The starting design is a 90-residue minibinder that lays two helices and their connecting loop against a DUF1871 domain-containing protein from Spirosoma. Every structure and binding effect described here is a computational prediction, not a measurement.

Target sequence: MIRLGELRNQIYESIDTLLWEEWDPIAINNIAPRDEYQSYTPQLYSLAINGAAIDEVADALLRIEQEKMGLDGDSQHCRAVAEKIVAVTKKLALG

Starting design: GRRRMRRRLKKTLRYLLRHARLTEQQALEAFANRAAKATRRARARAGLSTVPTEDDFDLAMEVLDEVAPGISPENRAFARRKLREAFAKQ

The predicted pose of the binder on its target:
């Protein structure tokens, strides 16, 4: 019971790390400050903890690439990252 | 194909050059890294060797010259060096 806040923090931190390490759509995780993608973490965290499907999370990532960054978008990469986000959320929630 | 990769790289470079928190050289280095990653992904998806070709490098340089025609000779040389380094890494 007193670990609910720790569980949510672990999920949040895992998603934050996935955005930096795995998503990195402009290839700057060796260059820019660590917080480059952190403004997107709350949106992805909210989707994940509310049980969003992989496709919903992938669409959110793709929209950020296209609409916030003006990129062409890499839907296959976004799906691969979304799969990891959903998987880590389920793993931690069951634990 | 080459046409889609050109479009992708142009959008990427424009975004990076307008990025408020990157210097021009940081943006050019990020572009080189992104171009190499995008090239390797595209080649893998096509069932090809992931080793980038000289044509892949030439395409990235064409994009640079198209998007940043006013780039200084110093920064163009920097970008070319970073592209060579990024394309050589596996």
């Amino acid at each position: 019971m007193i670990r609910l806040g720790e569980l949510r923090n672990q999920i949040y931190e895992s998603i934050d790390t996935l955005l930096w390490e795995e998503w990195d759509p402009i290839a700057i995780n060796n260059i820019a400050p660590r917080d480059e993608y952190q403004s997107y973490t709350p949106q992805l965290y909210s989707l994940a903890i509310n049980g969003a499907a992989i496709d919903e999370v992938a669409d959110a990532l793709l929209r950020i690439e296209q609409e916030k960054m003006g990129l062409d978008g890499d839907s296959q990469h976004c799906r691969a990252v979304a799969e990891k986000i959903v998987a880590v959320t389920k793993k931690l929630a069951l634990g | 194909g080459r046409r889609r990769m050109r479009r992708r790289l142009k959008k990427t470079l424009r975004y990076l050059l307008r990025h408020a928190r990157l210097t021009e050289q940081q943006a050019l280095e990020a572009f080189a890294n992104r171009a190499a990653k995008a090239t390797r992904r595209a080649r893998a998806r096509a069932g090809l060797s992931t080793v980038p070709t000289e044509d892949d490098f030439d395409l990235a340089m064409e994009v640079l010259d198209e998007v940043a025609p006013g780039i200084s000779p110093e920064n163009r040389a920097f970008a070319r060096r970073k592209l060579r380094e990024a394309f050589a890494k596996q």

On binder helix 1, R7 and K11 form salt bridges with target D72, while Y15 and L16 rest on target I26. The binder's loop meets target D35 and E36. Helix 2 runs past target I31 and A27, then offers K37, R41 and R45 to target D24 and D74. Substitutions always refer to the binder, and each variant is made from and compared with the incumbent, the best design so far.

The L16M and R21D variant is predicted to bind far worse than the starting design and has no reliable placement on the target. L16 normally packs against target I26, and R21 pairs with target D35. Aspartate would face a like charge there, a plausible cause, although the more flexible methionine may also contribute.

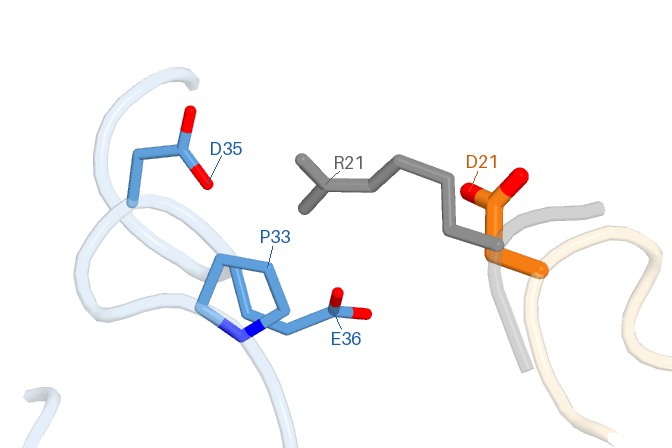
R21D beside target P33, D35 and E36, with the old side chain in gray, the new one in orange and target residues in blue, as in all close-ups. These views use one predicted model apiece and draw its polar contacts as dashes; the discussion ignores those that don't recur across predictions.

The predicted affinity of E29Y, set against the incumbent, comes out far behind. E29 lies against target I31, and with tyrosine the binder no longer docks convincingly. The large ring may fit poorly, but the original contact alone does not explain so steep a drop.

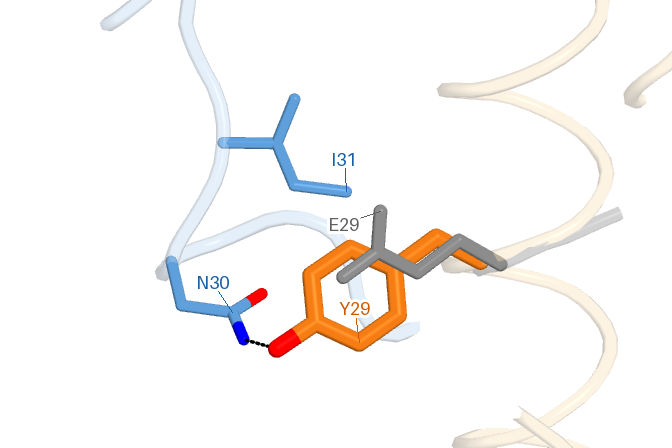
E29Y near target N30 and I31.

K37W is predicted to weaken the interaction with the target, and its bound arrangement is uncertain. Lysine forms a salt bridge with target D24. Tryptophan is bulky and neutral, so it probably leaves that carboxylate without a partner.

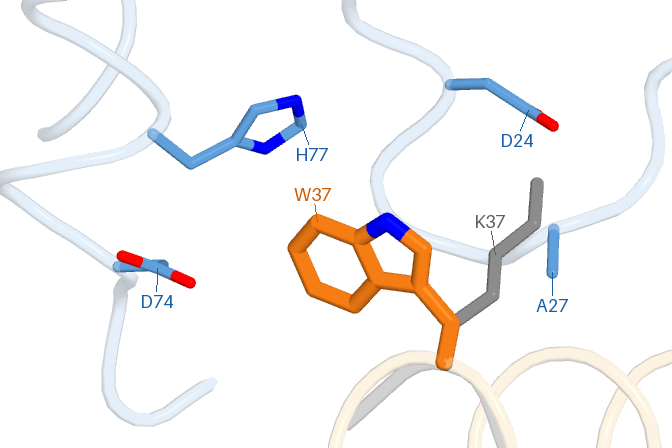
K37W with target D24, A27, D74 and H77.

With H19Y and R21H, the design is expected to bind far worse, and no dependable complex emerges. Binder H19 hydrogen bonds to target E36, next to the bridge from R21 to target D35. Tyrosine changes the reach of the hydrogen-bonding group and histidine is mostly uncharged, so either could loosen the loop's hold.

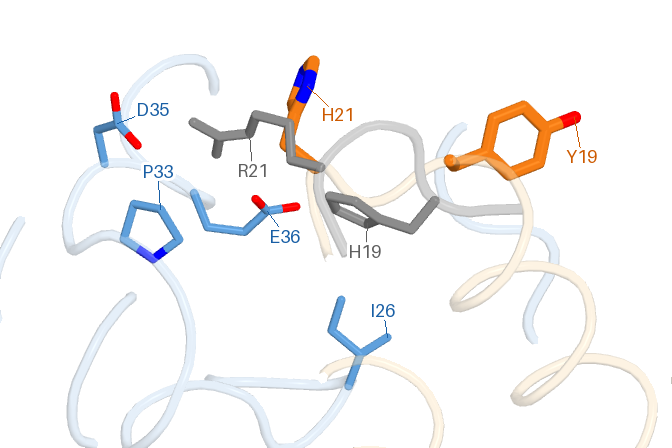
H19Y and R21H with target I26, P33, D35 and E36.

The computed affinity of A20P comes out ahead, and this variant becomes the incumbent. Neither alanine nor proline keeps a steady contact with the target, so direct contacts do not explain the gain. Proline restricts the backbone and may steady the loop between binder H19 and R21.

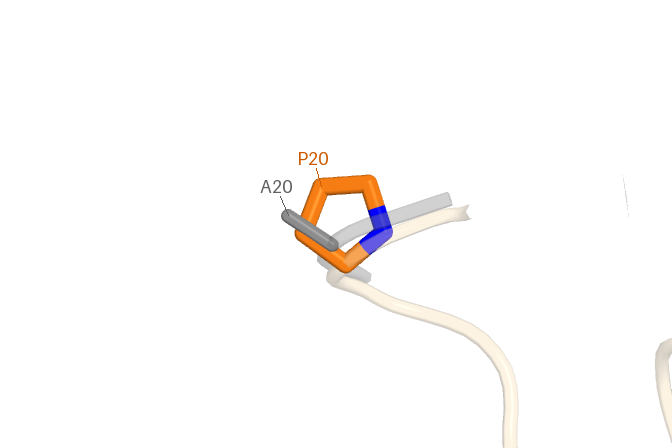
A20P, with no target residue close enough to be drawn.

The effect of Y15I with A30Y is a much weaker predicted interaction, with no trustworthy binding position. Y15 covers target I26 and M69, while A30 only grazes target I26, A27, I28 and I31. Isoleucine may cover too little of the first patch, tyrosine may crowd the second, or both.

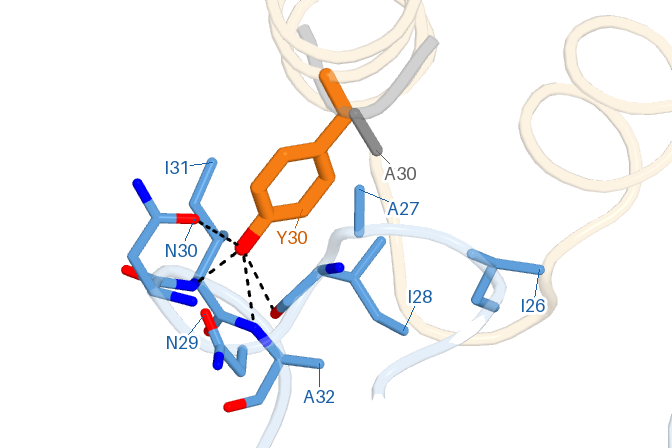
A30Y beside the target stretch from I26 to A32.

The Y15S and R45N variant is predicted to bind far worse, and its docking is unresolved. Serine gives up the ring that lies on target I26 and M69. Asparagine lacks the charge and length with which R45 bridges to target D74 and hydrogen bonds to target Q76. Either loss could be responsible.

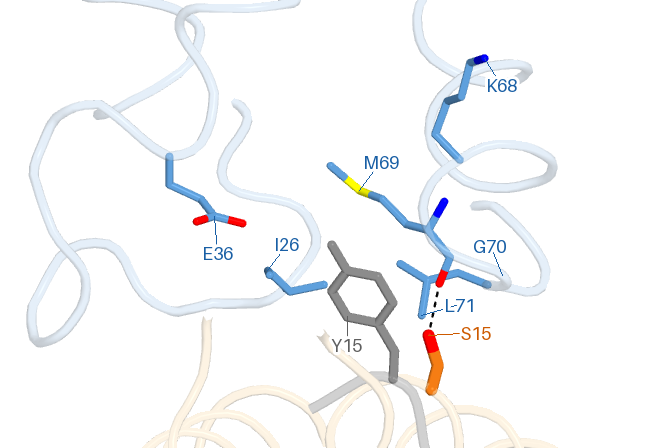
Y15S with target I26, E36, M69 and L71.

Against the incumbent, Y15N with R18I falls far behind in predicted affinity and finds no well-defined position. Binder R18 has no lasting target contact, so suspicion falls on the small, polar asparagine facing target I26 and M69. Each replacement of Y15 has come with a second substitution, however, so its importance remains an inference.

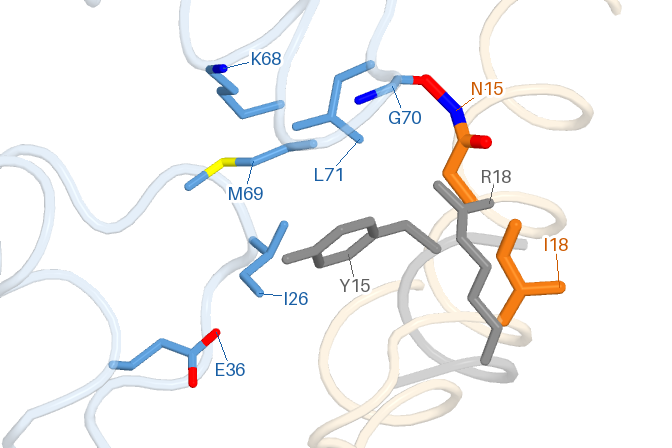
Y15N and R18I, with target I26, E36, M69 and L71.

Together, L16F and R41N are computed to weaken the interaction greatly, leaving the complex poorly defined. Phenylalanine may be too large for the place leucine occupies on target I26. Asparagine, short and neutral, is unlikely to replace the salt bridge from R41 to target D74 or its hydrogen bond and packing with target H77.

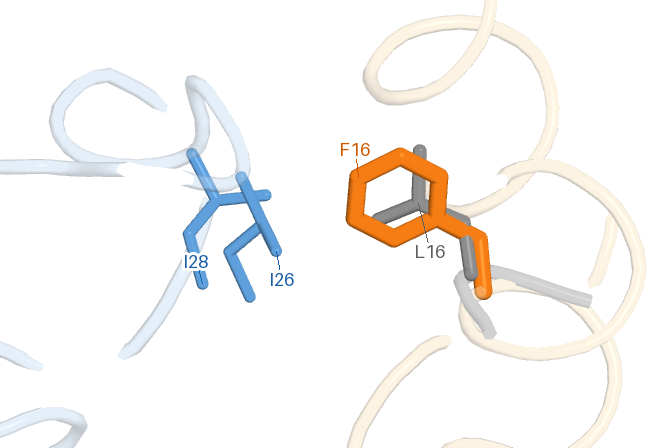
L16F near target I26 and I28.

The A30M variant is expected to bind far worse, again without a credible docked structure. Alanine sits just at the surface formed by target I26, A27, I28 and I31. This single substitution, consistent with the variant containing A30Y, suggests that the light contact reflects a tight space with little room to fill.

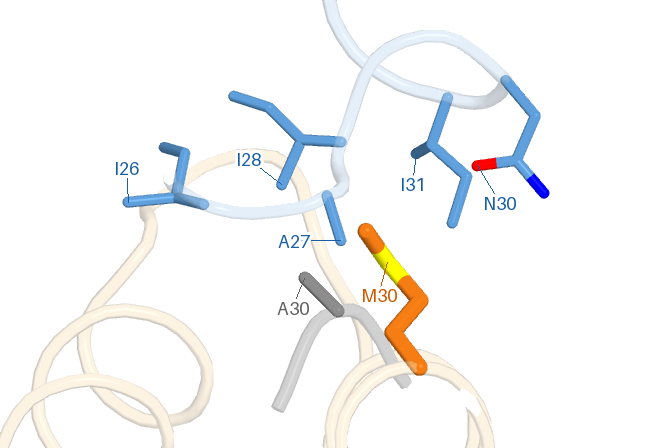
A30M with target I26, A27, I28, N30 and I31.

The modelled affinity of Q26G with R41Q comes out far behind, and the binder's placement is uncertain. Glycine removes the side chain resting on target I31 and tends to destabilize helices. Glutamine at position 41 can still hydrogen bond but cannot form a salt bridge with target D74. Their contributions cannot be separated.

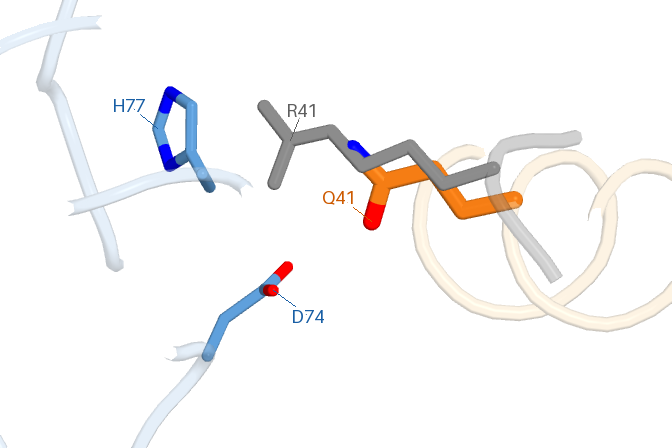
R41Q beside target D74 and H77.

R7L combined with R18W is predicted to weaken the interaction sharply, and no convincing bound state is found. Leucine cannot preserve the salt bridge from R7 to target D72, while tryptophan adds a large hydrophobic group at a position with no steady target contact. The lost charge pair is the more direct explanation, though it is not tested alone.

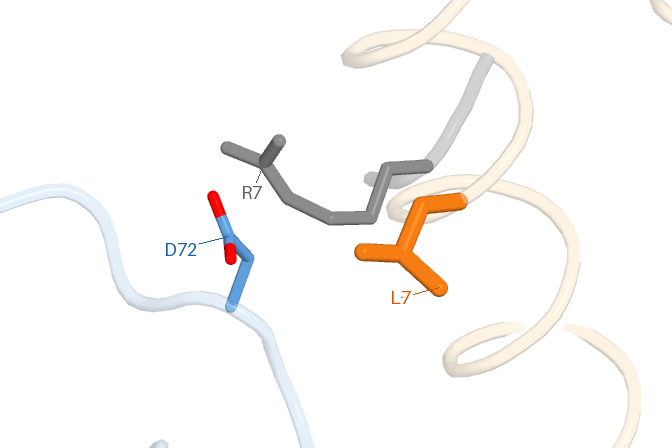
R7L facing target D72.

The E29H and R34E variant is predicted to bind far better and becomes the incumbent, retaining P20. H29 packs on target I31 as glutamate did. R34 had hydrogen bonded to the backbone of target P25 and packed on target A27, whereas E34 only brushes target P25, I26 and A27. Elsewhere, binder R8 gains contact with target D72, and Y15 with target L71. The local contacts do not explain the gain, which may reflect a small shift that seats helix 1 better. Neither substitution can be credited alone.

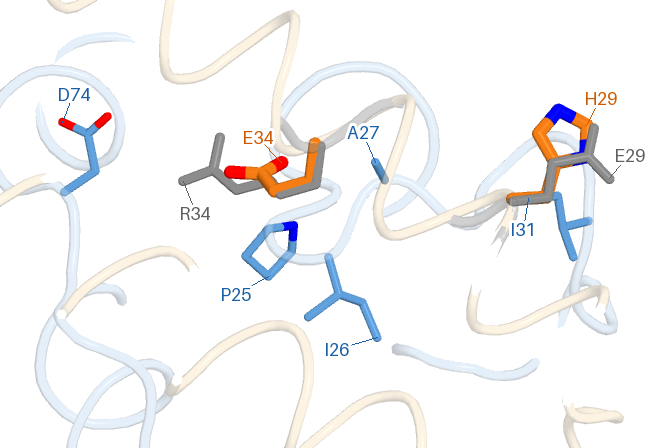
E29H and R34E with target P25, I26, A27, I31 and D74.

Set against this incumbent, R21V with Q26N comes out far behind in predicted affinity and has no secure placement. R21 now bridges to both D35 and E36 of the target, which valine cannot do. Asparagine is shorter than glutamine and may also reach target I31 less well.

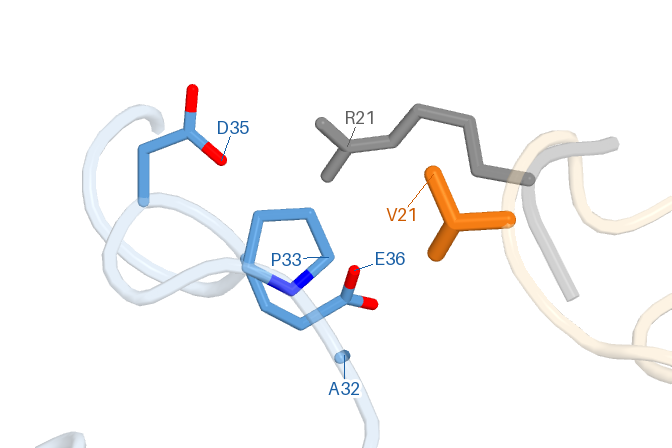
R21V with target A32, P33, D35 and E36.

R21K is computed to weaken the interaction greatly, and the docking becomes unreliable. Lysine keeps the positive charge, so charge alone appears insufficient here. The longer reach and broad guanidinium group of arginine probably let it engage target D35 and E36 together.

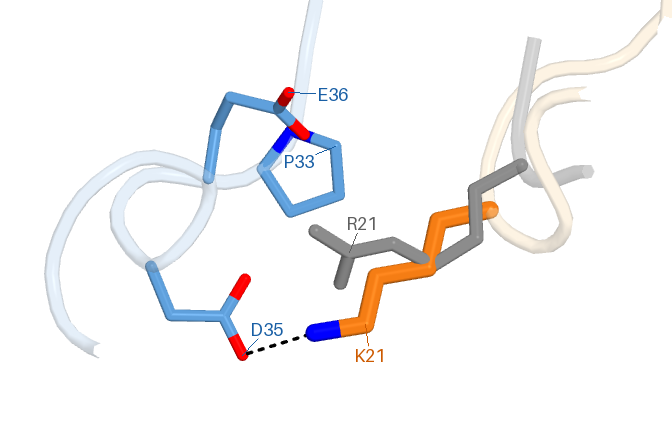
R21K near target P33, D35 and E36.

The E34Y and K37R variant is predicted to bind better and is carried forward as the incumbent. Tyrosine turns the glancing contact of E34 into packing on target I26 and A27. K37 had come to touch target D24 and A27 only lightly, whereas R37 forms a salt bridge with D24, hydrogen bonds to its backbone and packs on A27. An aromatic ring suits the nonpolar patch and arginine suits the acid, so both may contribute.

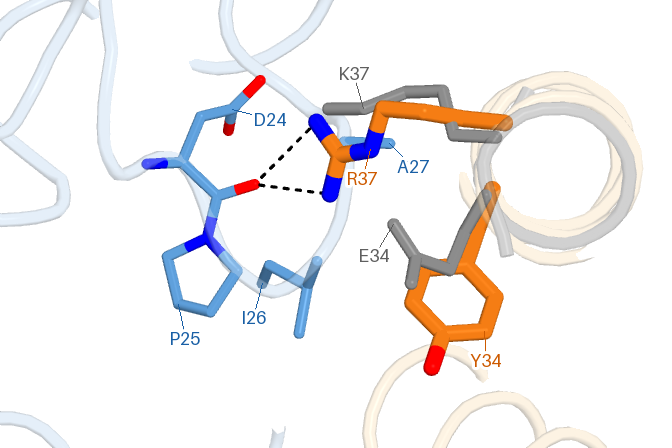
E34Y and K37R with target D24, P25, I26 and A27.

The expected affinity of R21L with Q26L comes out behind. L26 still packs on target I31, but L21 loses the arginine's salt bridges to target D35 and E36 and its packing on target P33. Neighboring binder L22 also loses contact with target A32. The loop's weakened hold is the likelier cause, in keeping with the other variants at position 21.

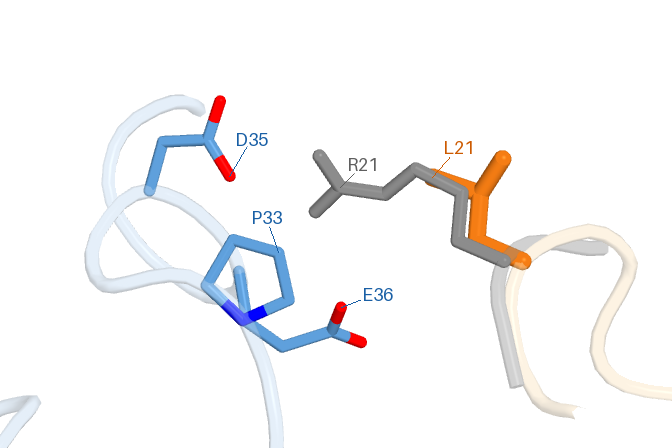
R21L beside target P33, D35 and E36.

The pairing of R8M and Y34E is predicted to weaken the interaction greatly. Methionine still packs on target D72 but lacks the salt bridge R8 makes there and its hydrogen bond to the backbone of target G73. Glutamate only skims target P25 and A27, giving up the tyrosine's packing. Binder Y15 also loses target L71, and R41 loses its hydrogen bond to target H77. Since E34 appeared in an earlier incumbent, R8M may account for much of the drop, though it is not isolated.

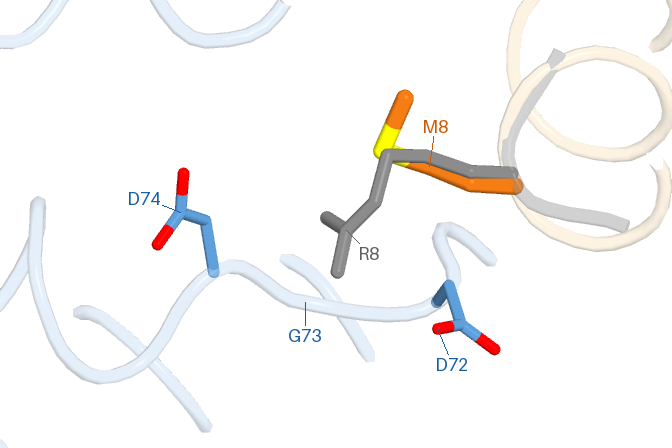
R8M with target D72, G73 and D74.

The best design overall carries A20P, E29H, R34Y (by way of E34) and K37R. It is predicted to bind far better than the starting design, with a confidently modelled interface.

Final design: GRRRMRRRLKKTLRYLLRHPRLTEQQALHAFANYAARATRRARARAGLSTVPTEDDFDLAMEVLDEVAPGISPENRAFARRKLREAFAKQ

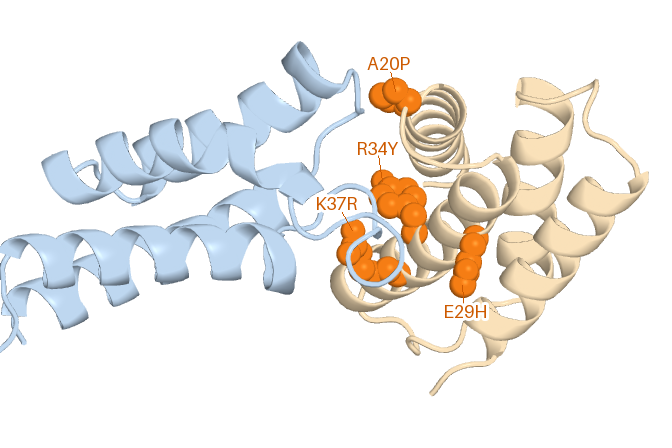
The final complex, with the target in pale blue, the binder in pale orange and the side chains that differ from the start as orange spheres.

For this target, the predictions favor long, positively charged side chains around a nonpolar center. Binder R7, R8 and K11 meet target D72, R37 meets target D24, and R41 and R45 meet target D74 while also contacting H77 and Q76, respectively. The clearest preference is for arginine at position 21, facing target D35 and E36, where even lysine fares poorly. Beside it, binder H19 supplies a hydrogen bond to target E36, and proline is favored at position 20.

In the center, the predictions favor aromatic Y15 over target I26, M69 and L71, aliphatic L16 on target I26, and aromatic Y34 on target I26 and A27. Binder Q26 and H29 cover target I31, with a small alanine at position 30. They disfavor bulk at position 30, tyrosine at 29, tryptophan at 37, smaller side chains at 15 and removal of the charges that pair with the target's acids. Preferences drawn only from paired substitutions, including those at positions 15, 16, 41 and 45, are less certain than those tested singly.